# Editing a nanobody against an archaeal sugar-phosphate isomerase

A glutamate set between a phenylalanine and a pair of glycines marks this site, on a loop of an archaeal RpiB/LacA/LacB family sugar-phosphate isomerase. The binder was a 118-residue nanobody. All structures and binding outcomes here were computed, and none was measured.

Target sequence: MKKTIYLGFDHGAFQVRGFVRRYLGEKQVAYKDFSKEKLDPSDDYPDAVVPAAKAAAKDGSFAIVGCSSGTGSSIAANKVKGIRAAPLHDETLVYLARLHNDLNCLALRGMIFSSDIQMQTAGSYINLLSIKHTSVTEQEVRKLVKVFLETEFEGGRHQKRIEKIE

Starting nanobody: QVQLVESGGGLVQPGGSLRLSCVASGFTVSGRSMNWFRQAPGKEREFVAGVESRKGRTYYADSVKGRFTVSRDDAKNTVYLQMNSLKPEDTGVYYCKRSQGFFTDALWGQGTQVTVSS

Co-folded model of the target and the binder:
Amino acid sequence: MKKTIYLGFDHGAFQVRGFVRRYLGEKQVAYKDFSKEKLDPSDDYPDAVVPAAKAAAKDGSFAIVGCSSGTGSSIAANKVKGIRAAPLHDETLVYLARLHNDLNCLALRGMIFSSDIQMQTAGSYINLLSIKHTSVTEQEVRKLVKVFLETEFEGGRHQKRIEKIE
Amino acid sequence: QVQLVESGGGLVQPGGSLRLSCVASGFTVSGRSMNWFRQAPGKEREFVAGVESRKGRTYYADSVKGRFTVSRDDAKNTVYLQMNSLKPEDTGVYYCKRSQGFFTDALWGQGTQVTVSS
Repeated sequence: MKKTIYLGFDHGAFQVRGFVRRYLGEKQVAYKDFSKEKLDPSDDYPDAVVPAAKAAAKDGSFAIVGCSSGTGSSIAANKVKGIRAAPLHDETLVYLARLHNDLNCLALRGMIFSSDIQMQTAGSYINLLSIKHTSVTEQEVRKLVKVFLETEFEGGRHQKRIEKIE
Repeated sequence: QVQLVESGGGLVQPGGSLRLSCVASGFTVSGRSMNWFRQAPGKEREFVAGVESRKGRTYYADSVKGRFTVSRDDAKNTVYLQMNSLKPEDTGVYYCKRSQGFFTDALWGQGTQVTVSS
């Protein structure tokens, strides 16, 4: 039986949503998208992420979620029983998360953040001087999704570890 | 019909050997992550040995290292578990499992009984 993948993106990852939908369409993978139909700069990522994660858990399938950094989406998805989510931006880490951790929810970032952070020696605190961001490319997103869908869980010694999380 | 069927279990004395077979139907085992688990009465199912999908590397639980060998025979579409130097604590039902991915559901066999009695 072909599985359905569940999607949930906010405005911060709306462009990435488009890249994911294009890839899934090209690969003829069925999906259900809980994101807003149109870009809504005021939407809240849990409103799309949590329904996608719940549907994936119920269906025994996968979800792909996202927000600006991917962090919030991963946190929200992980509150759903049966979901193992991580905010991953590197093909090798996606591969290892599937292989070793049976990752079933990939949290993508919509933006690549960089900053000029300086630690103040007096007072011992981080002084954030600026935050900048750039767009994530379609090619990067396609590579991550490909690895996510095509990598099987290894099982083995990792099976017992996963069972402890549940 | 997609299934896994284990065989080769039986009663054996401590120190003996058995070879378990897991025959796959409806899919090929080549390039798949295939694992053996066992379950003793009243205990949780535990990992025994497995072969990785991509590189074919093998992995073993500490309790069976050096005594058990897992292998995959693509021509026969079969996964084997060679069990040597068997101990009473190896007693249980042995299950073969195909690991899951987005395109591949997890699949368990029905199991084969191994009894090691002194």

Numbering runs sequentially along each chain, without an antibody scheme. That glutamate, target E154, initially faced the binder's CDR1 and CDR2, while CDR3 reached a largely hydrophobic patch around target L149. Each trial edited the template, meaning the best nanobody so far, and was compared with it.

## Trial 1: R32Y and F103H

Binder R32, in CDR1, formed a salt bridge with target E152, and F103, in CDR3, rested against target V29 and L149. With R32Y and F103H, predicted affinity was lower. No reliable pose emerged, but removing a charge pair and putting a polar ring on a greasy surface could each have cost something.

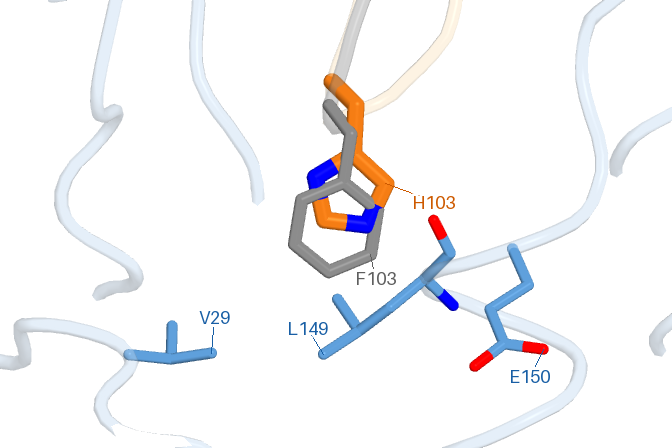
F103H beside target V29, L149 and E150, with the old side chain gray, the new one orange and target residues blue. Throughout, dashed lines are the polar contacts of just the one model drawn; some don't hold up in repeat predictions, and the text doesn't count them.

## Trial 2: R54D and G101R

R54D reversed the charge of a CDR2 residue lying against target Y95, while G101R enlarged a CDR3 glycine whose backbone hydrogen-bonded to target K3. The pair came out far behind in the prediction, with no trustworthy placement. Arginine may have crowded the loop, though the charge reversal could equally have been responsible.

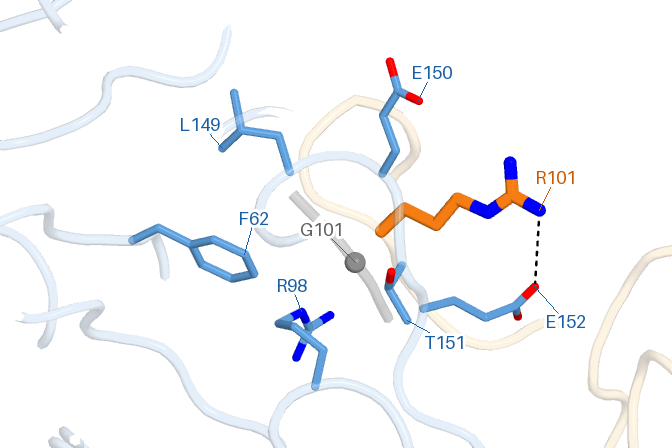
G101R near target F62, R98, L149 and E152.

## Trial 3: S33G and Y59H

S33G in CDR1 and Y59H in CDR2 changed residues that both touched target E154. Predicted affinity fell steeply, and the binding geometry was uncertain. Both side chains shrank, perhaps leaving the glutamate less well supported.

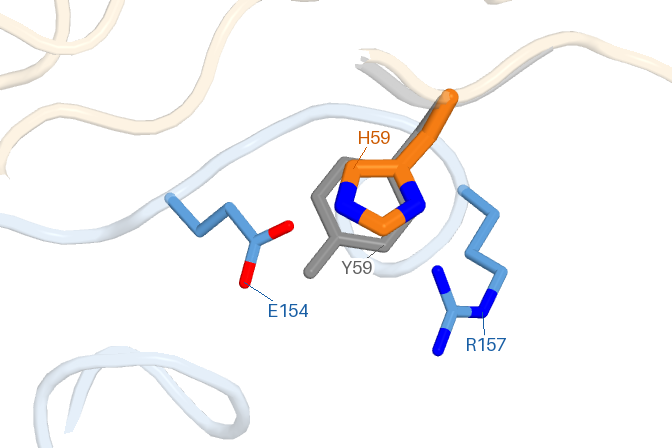
Y59H near target E154 and R157, with the variant laid onto the template's pose.

## Trial 4: S53R and Q100R

S53R altered a CDR2 serine that only grazed target E152. Q100R replaced a CDR3 glutamine that hydrogen-bonded to target D102, lay against target F153, and used its backbone to bond with target R98 and F153. The prediction put this variant far behind and gave no dependable pose. A longer, charged side chain may not have fitted the glutamine's close polar network, although neither edit was tested alone.

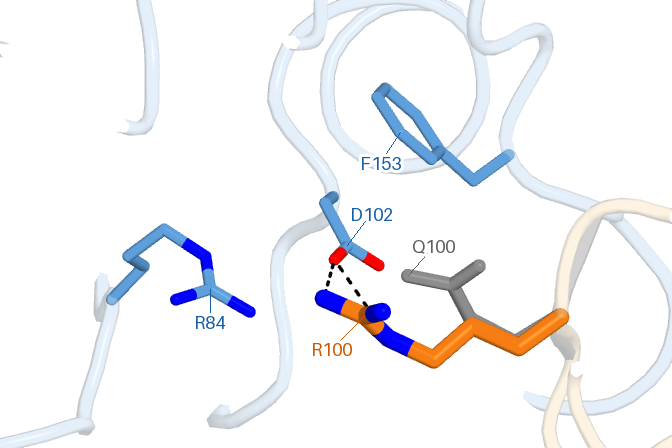
Q100R near target R84, D102 and F153.

## Trial 5: G101V and D105E

G101V and D105E changed CDR3 residues that held target K3, through a backbone hydrogen bond and a salt bridge respectively. Predicted affinity was much lower, and the nanobody could not be placed with confidence. Since glutamate kept the charge, I suspect the glycine: as in trial 2, a side chain there may have disturbed the loop's shape.

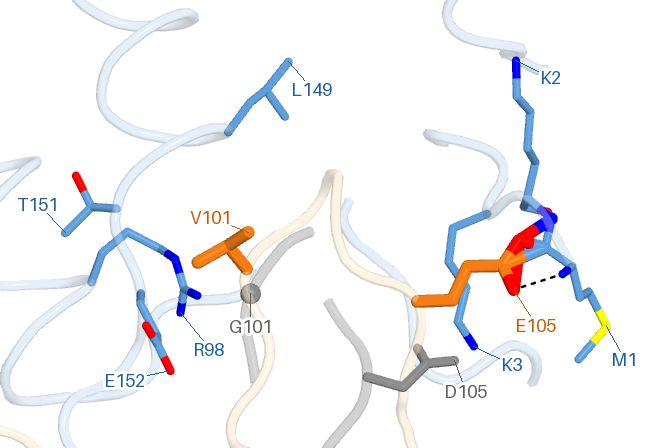
G101V and D105E near target K3, R98, L149 and E152.

## Trial 6: E52R and F102E

E52R reversed a CDR2 charge in faint contact with target Y95, L99 and E154. F102E replaced the CDR3 ring nestled among target K3, T4, I5, V29, F62 and L149. This variant trailed far behind in the prediction, without a credible pose. Burying a carboxylate among mostly nonpolar residues is costly, making F102E the likelier cause.

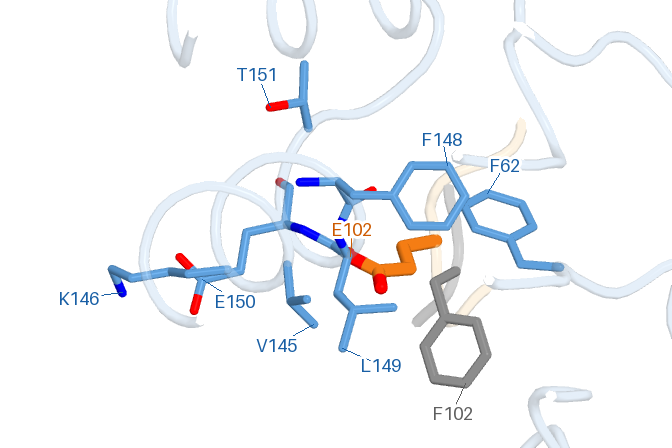
F102E near target F62, V145, F148 and L149, with the variant laid onto the template's pose.

## Trial 7: Y59E and S99M

Y59E replaced the CDR2 tyrosine against target E154, and S99M replaced a CDR3 serine hydrogen-bonded to the backbone of target F153 and E154. Predicted affinity was higher, and both edits entered the template.

Binder E59 formed a salt bridge with target R157 and hydrogen-bonded to its backbone, while M99 lay along target F153, E154 and G155. Binder E52 also settled against target E154. These gains apparently outweighed the like charges of binder E59 and target E154, the serine's lost bonds, and lost contacts from binder F47 to target R157 and binder K97 to target Q159.

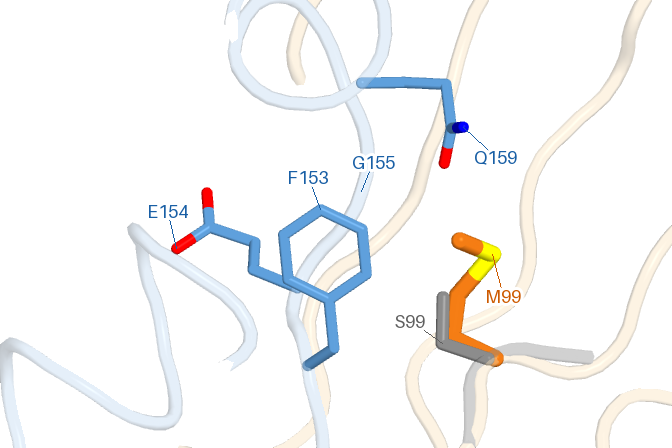
S99M beside target F153, E154, G155 and Q159.

## Trial 8: T104I and D105Y

In CDR3, T104I removed a hydroxyl from a residue hydrogen-bonded to target E152, and D105Y replaced the salt-bridge partner of target K3. The variant came out behind in the prediction. I104 still touched target E152, but Y105 merely brushed target M1. The added bulk probably did not repay the lost polar interactions.

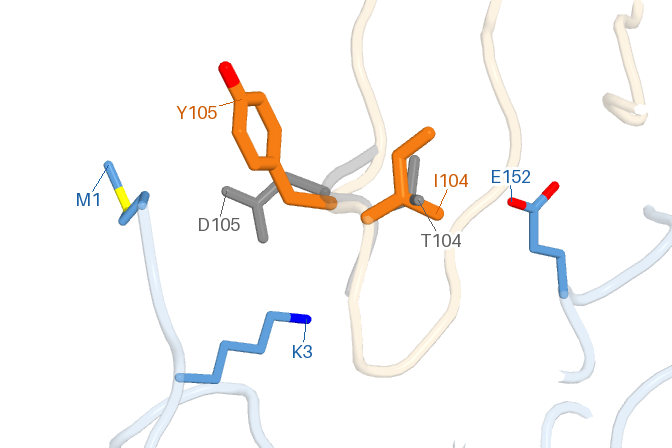
T104I and D105Y near target M1, K3 and E152.

## Trial 9: S33A and F102I

S33A changed the CDR1 serine beside target E154, and F102I changed the CDR3 ring in the target's hydrophobic patch. Predicted affinity dropped sharply, leaving no convincing pose. Isoleucine is nonpolar but smaller and branched, so the patch may need a broad ring as well as hydrophobicity. The lost serine hydroxyl may also have mattered.

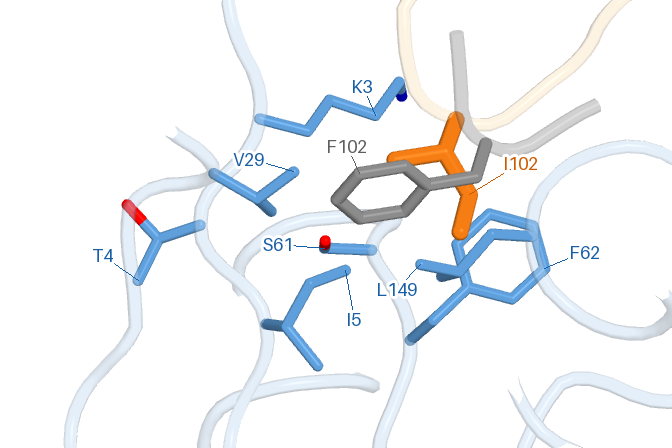
F102I among target K3, I5, V29, F62 and L149.

## Trial 10: N35E and R57G

Binder N35, in CDR1, hydrogen-bonded to the backbone of target G156, whereas R57, in CDR2, scarcely reached target E154. N35E with R57G finished far behind in the prediction, its pose unresolved. Together the edits removed a hydrogen-bond donor at 35 and added net negative charge near target E154, either of which could have hurt.

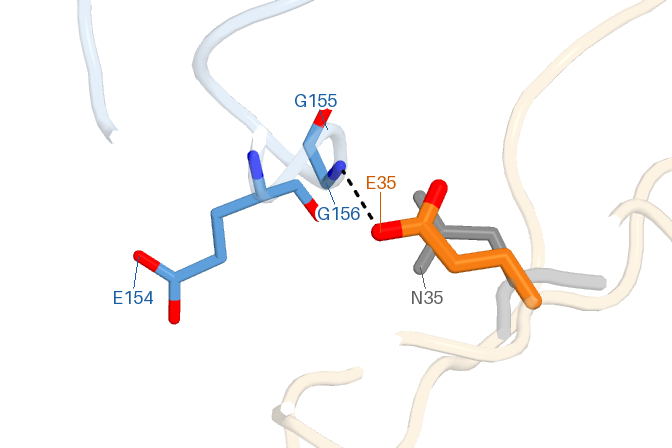
N35E beside target E154, G155 and G156.

## Trial 11: R32F and R54L

R32F replaced the CDR1 arginine paired with target E152, and R54L replaced the CDR2 arginine against target Y95. Here predicted affinity was far lower, with no well-defined complex. Neither nonpolar replacement could form a salt bridge, and losing both positive charges probably suited this acidic loop poorly.

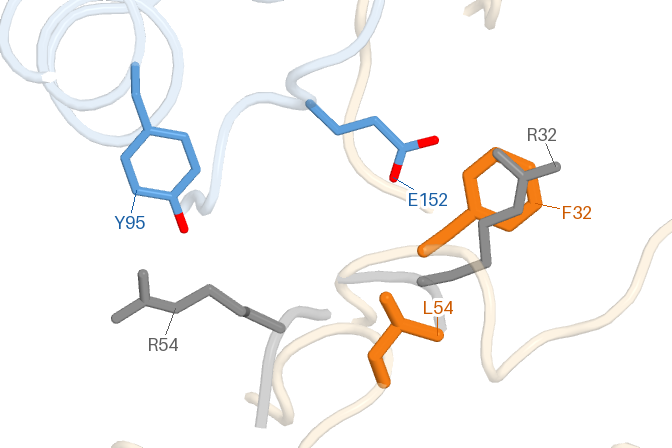
R54L and R32F near target Y95 and E152, with the variant laid onto the template's pose.

## Trial 12: E59N and D105A

E59N in CDR2 and D105A in CDR3 neutralized the binder's partners for target R157 and K3 respectively. The prediction placed them behind the template. N59 only skimmed target E154 and R157, and A105 had no stable contact. Binder S33 gained a hydrogen bond to the backbone of target E154, apparently too little to compensate.

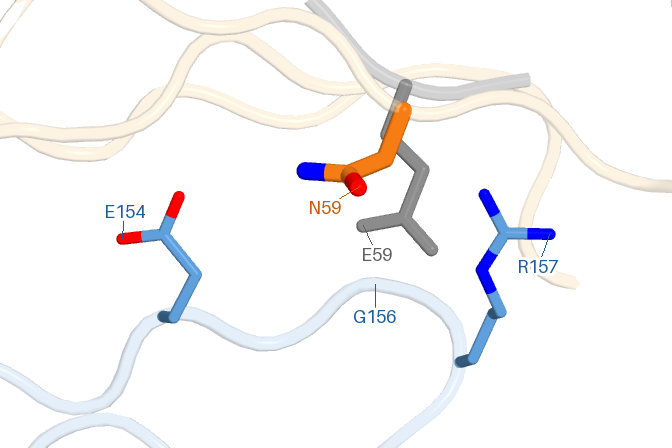
E59N near target E154, G156 and R157.

## Trial 13: S33H

S33H alone replaced the small CDR1 side chain touching target E154. It came out ahead in the prediction and was carried forward. The histidine spread across target L99, E152, F153 and E154. Binder E59 gained contact with target G156, while M99 lost target G155.

The ring probably filled space that serine left empty. That also fits the poor predictions for glycine and alanine here, although both came with other edits.

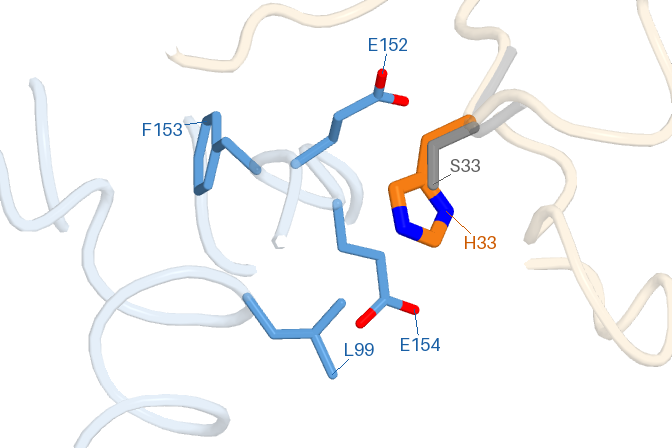
S33H beside target L99, E152, F153 and E154.

## Trial 14: E52T and D105P

E52T changed a CDR2 glutamate by now only weakly touching target E154, and D105P replaced the CDR3 aspartate salt-bridged to target K3. Predicted affinity rose, and the template took both edits.

T52 sat against target E154, P105 leaned on target K3, and binder Q100 regained close contact with target D102. Threonine may have relieved repulsion between glutamates, and proline may have steadied CDR3. The credit cannot be divided, but in this combination the salt bridge was dispensable.

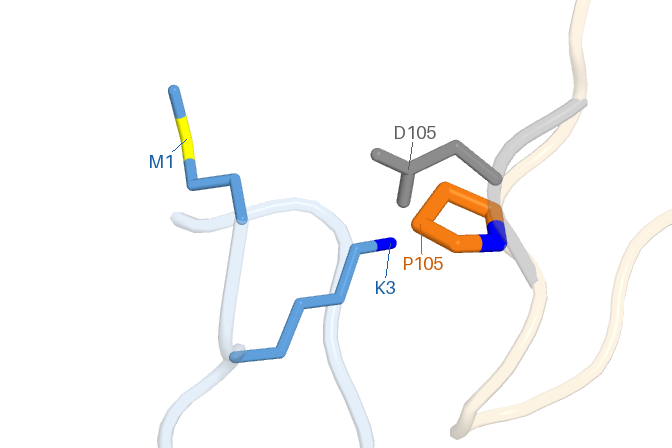
D105P beside target M1 and K3.

## Trial 15: R32Y and P105T

R32Y removed the CDR1 charge paired with target E152, and P105T replaced the CDR3 proline resting on target K3. The result was lower predicted affinity. Y32 hardly reached target E152, and T105 only grazed target M1. Binder G101 recovered its backbone bond to target K3, but Q100 lost its packing against target D102 and F153. The missing salt bridge and a looser CDR3 are both plausible causes.

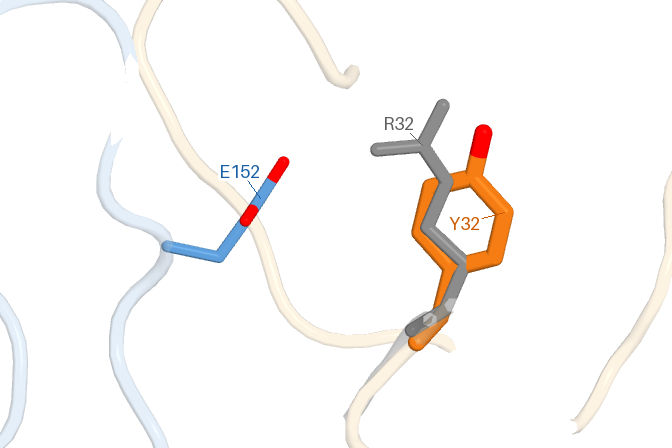
R32Y beside target E152.

## What this target wants

The best design came from trial 14 and carried S33H, E52T, Y59E, S99M and D105P. It was far ahead of the starting nanobody in the prediction, although its modelled interface was only moderately confident.

Final nanobody: QVQLVESGGGLVQPGGSLRLSCVASGFTVSGRHMNWFRQAPGKEREFVAGVTSRKGRTEYADSVKGRFTVSRDDAKNTVYLQMNSLKPEDTGVYYCKRMQGFFTPALWGQGTQVTVSS

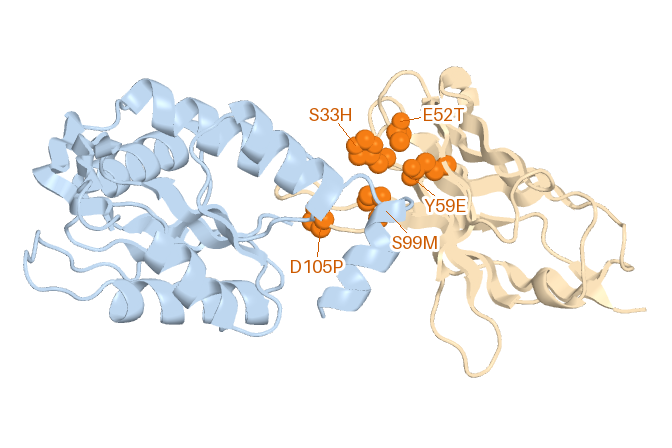
The final complex, with the target pale blue, the binder pale orange and side chains that differ from the start as orange spheres.

The predictions favor aromatic rings at binder 102 and 103 for the patch around target V29 and L149, and glutamine at 100 for target D102 and F153. Along the target's acidic loop, they favor binder R32 and T104 for E152, histidine at 33 to cover the surface, neutral threonine at 52 beside E154, and methionine at 99 against F153. Further along, binder N35 bonds to the backbone of target G156, and glutamate at 59 pairs with target R157. Proline at binder 105 appears to suit target K3.

The predictions argue against adding a side chain at binder 101, replacing the ring at 102, shrinking 33, or removing the charges at 32 and 59. Only S33H was tested alone, so the other preferences are inferred from paired edits and modelled contacts.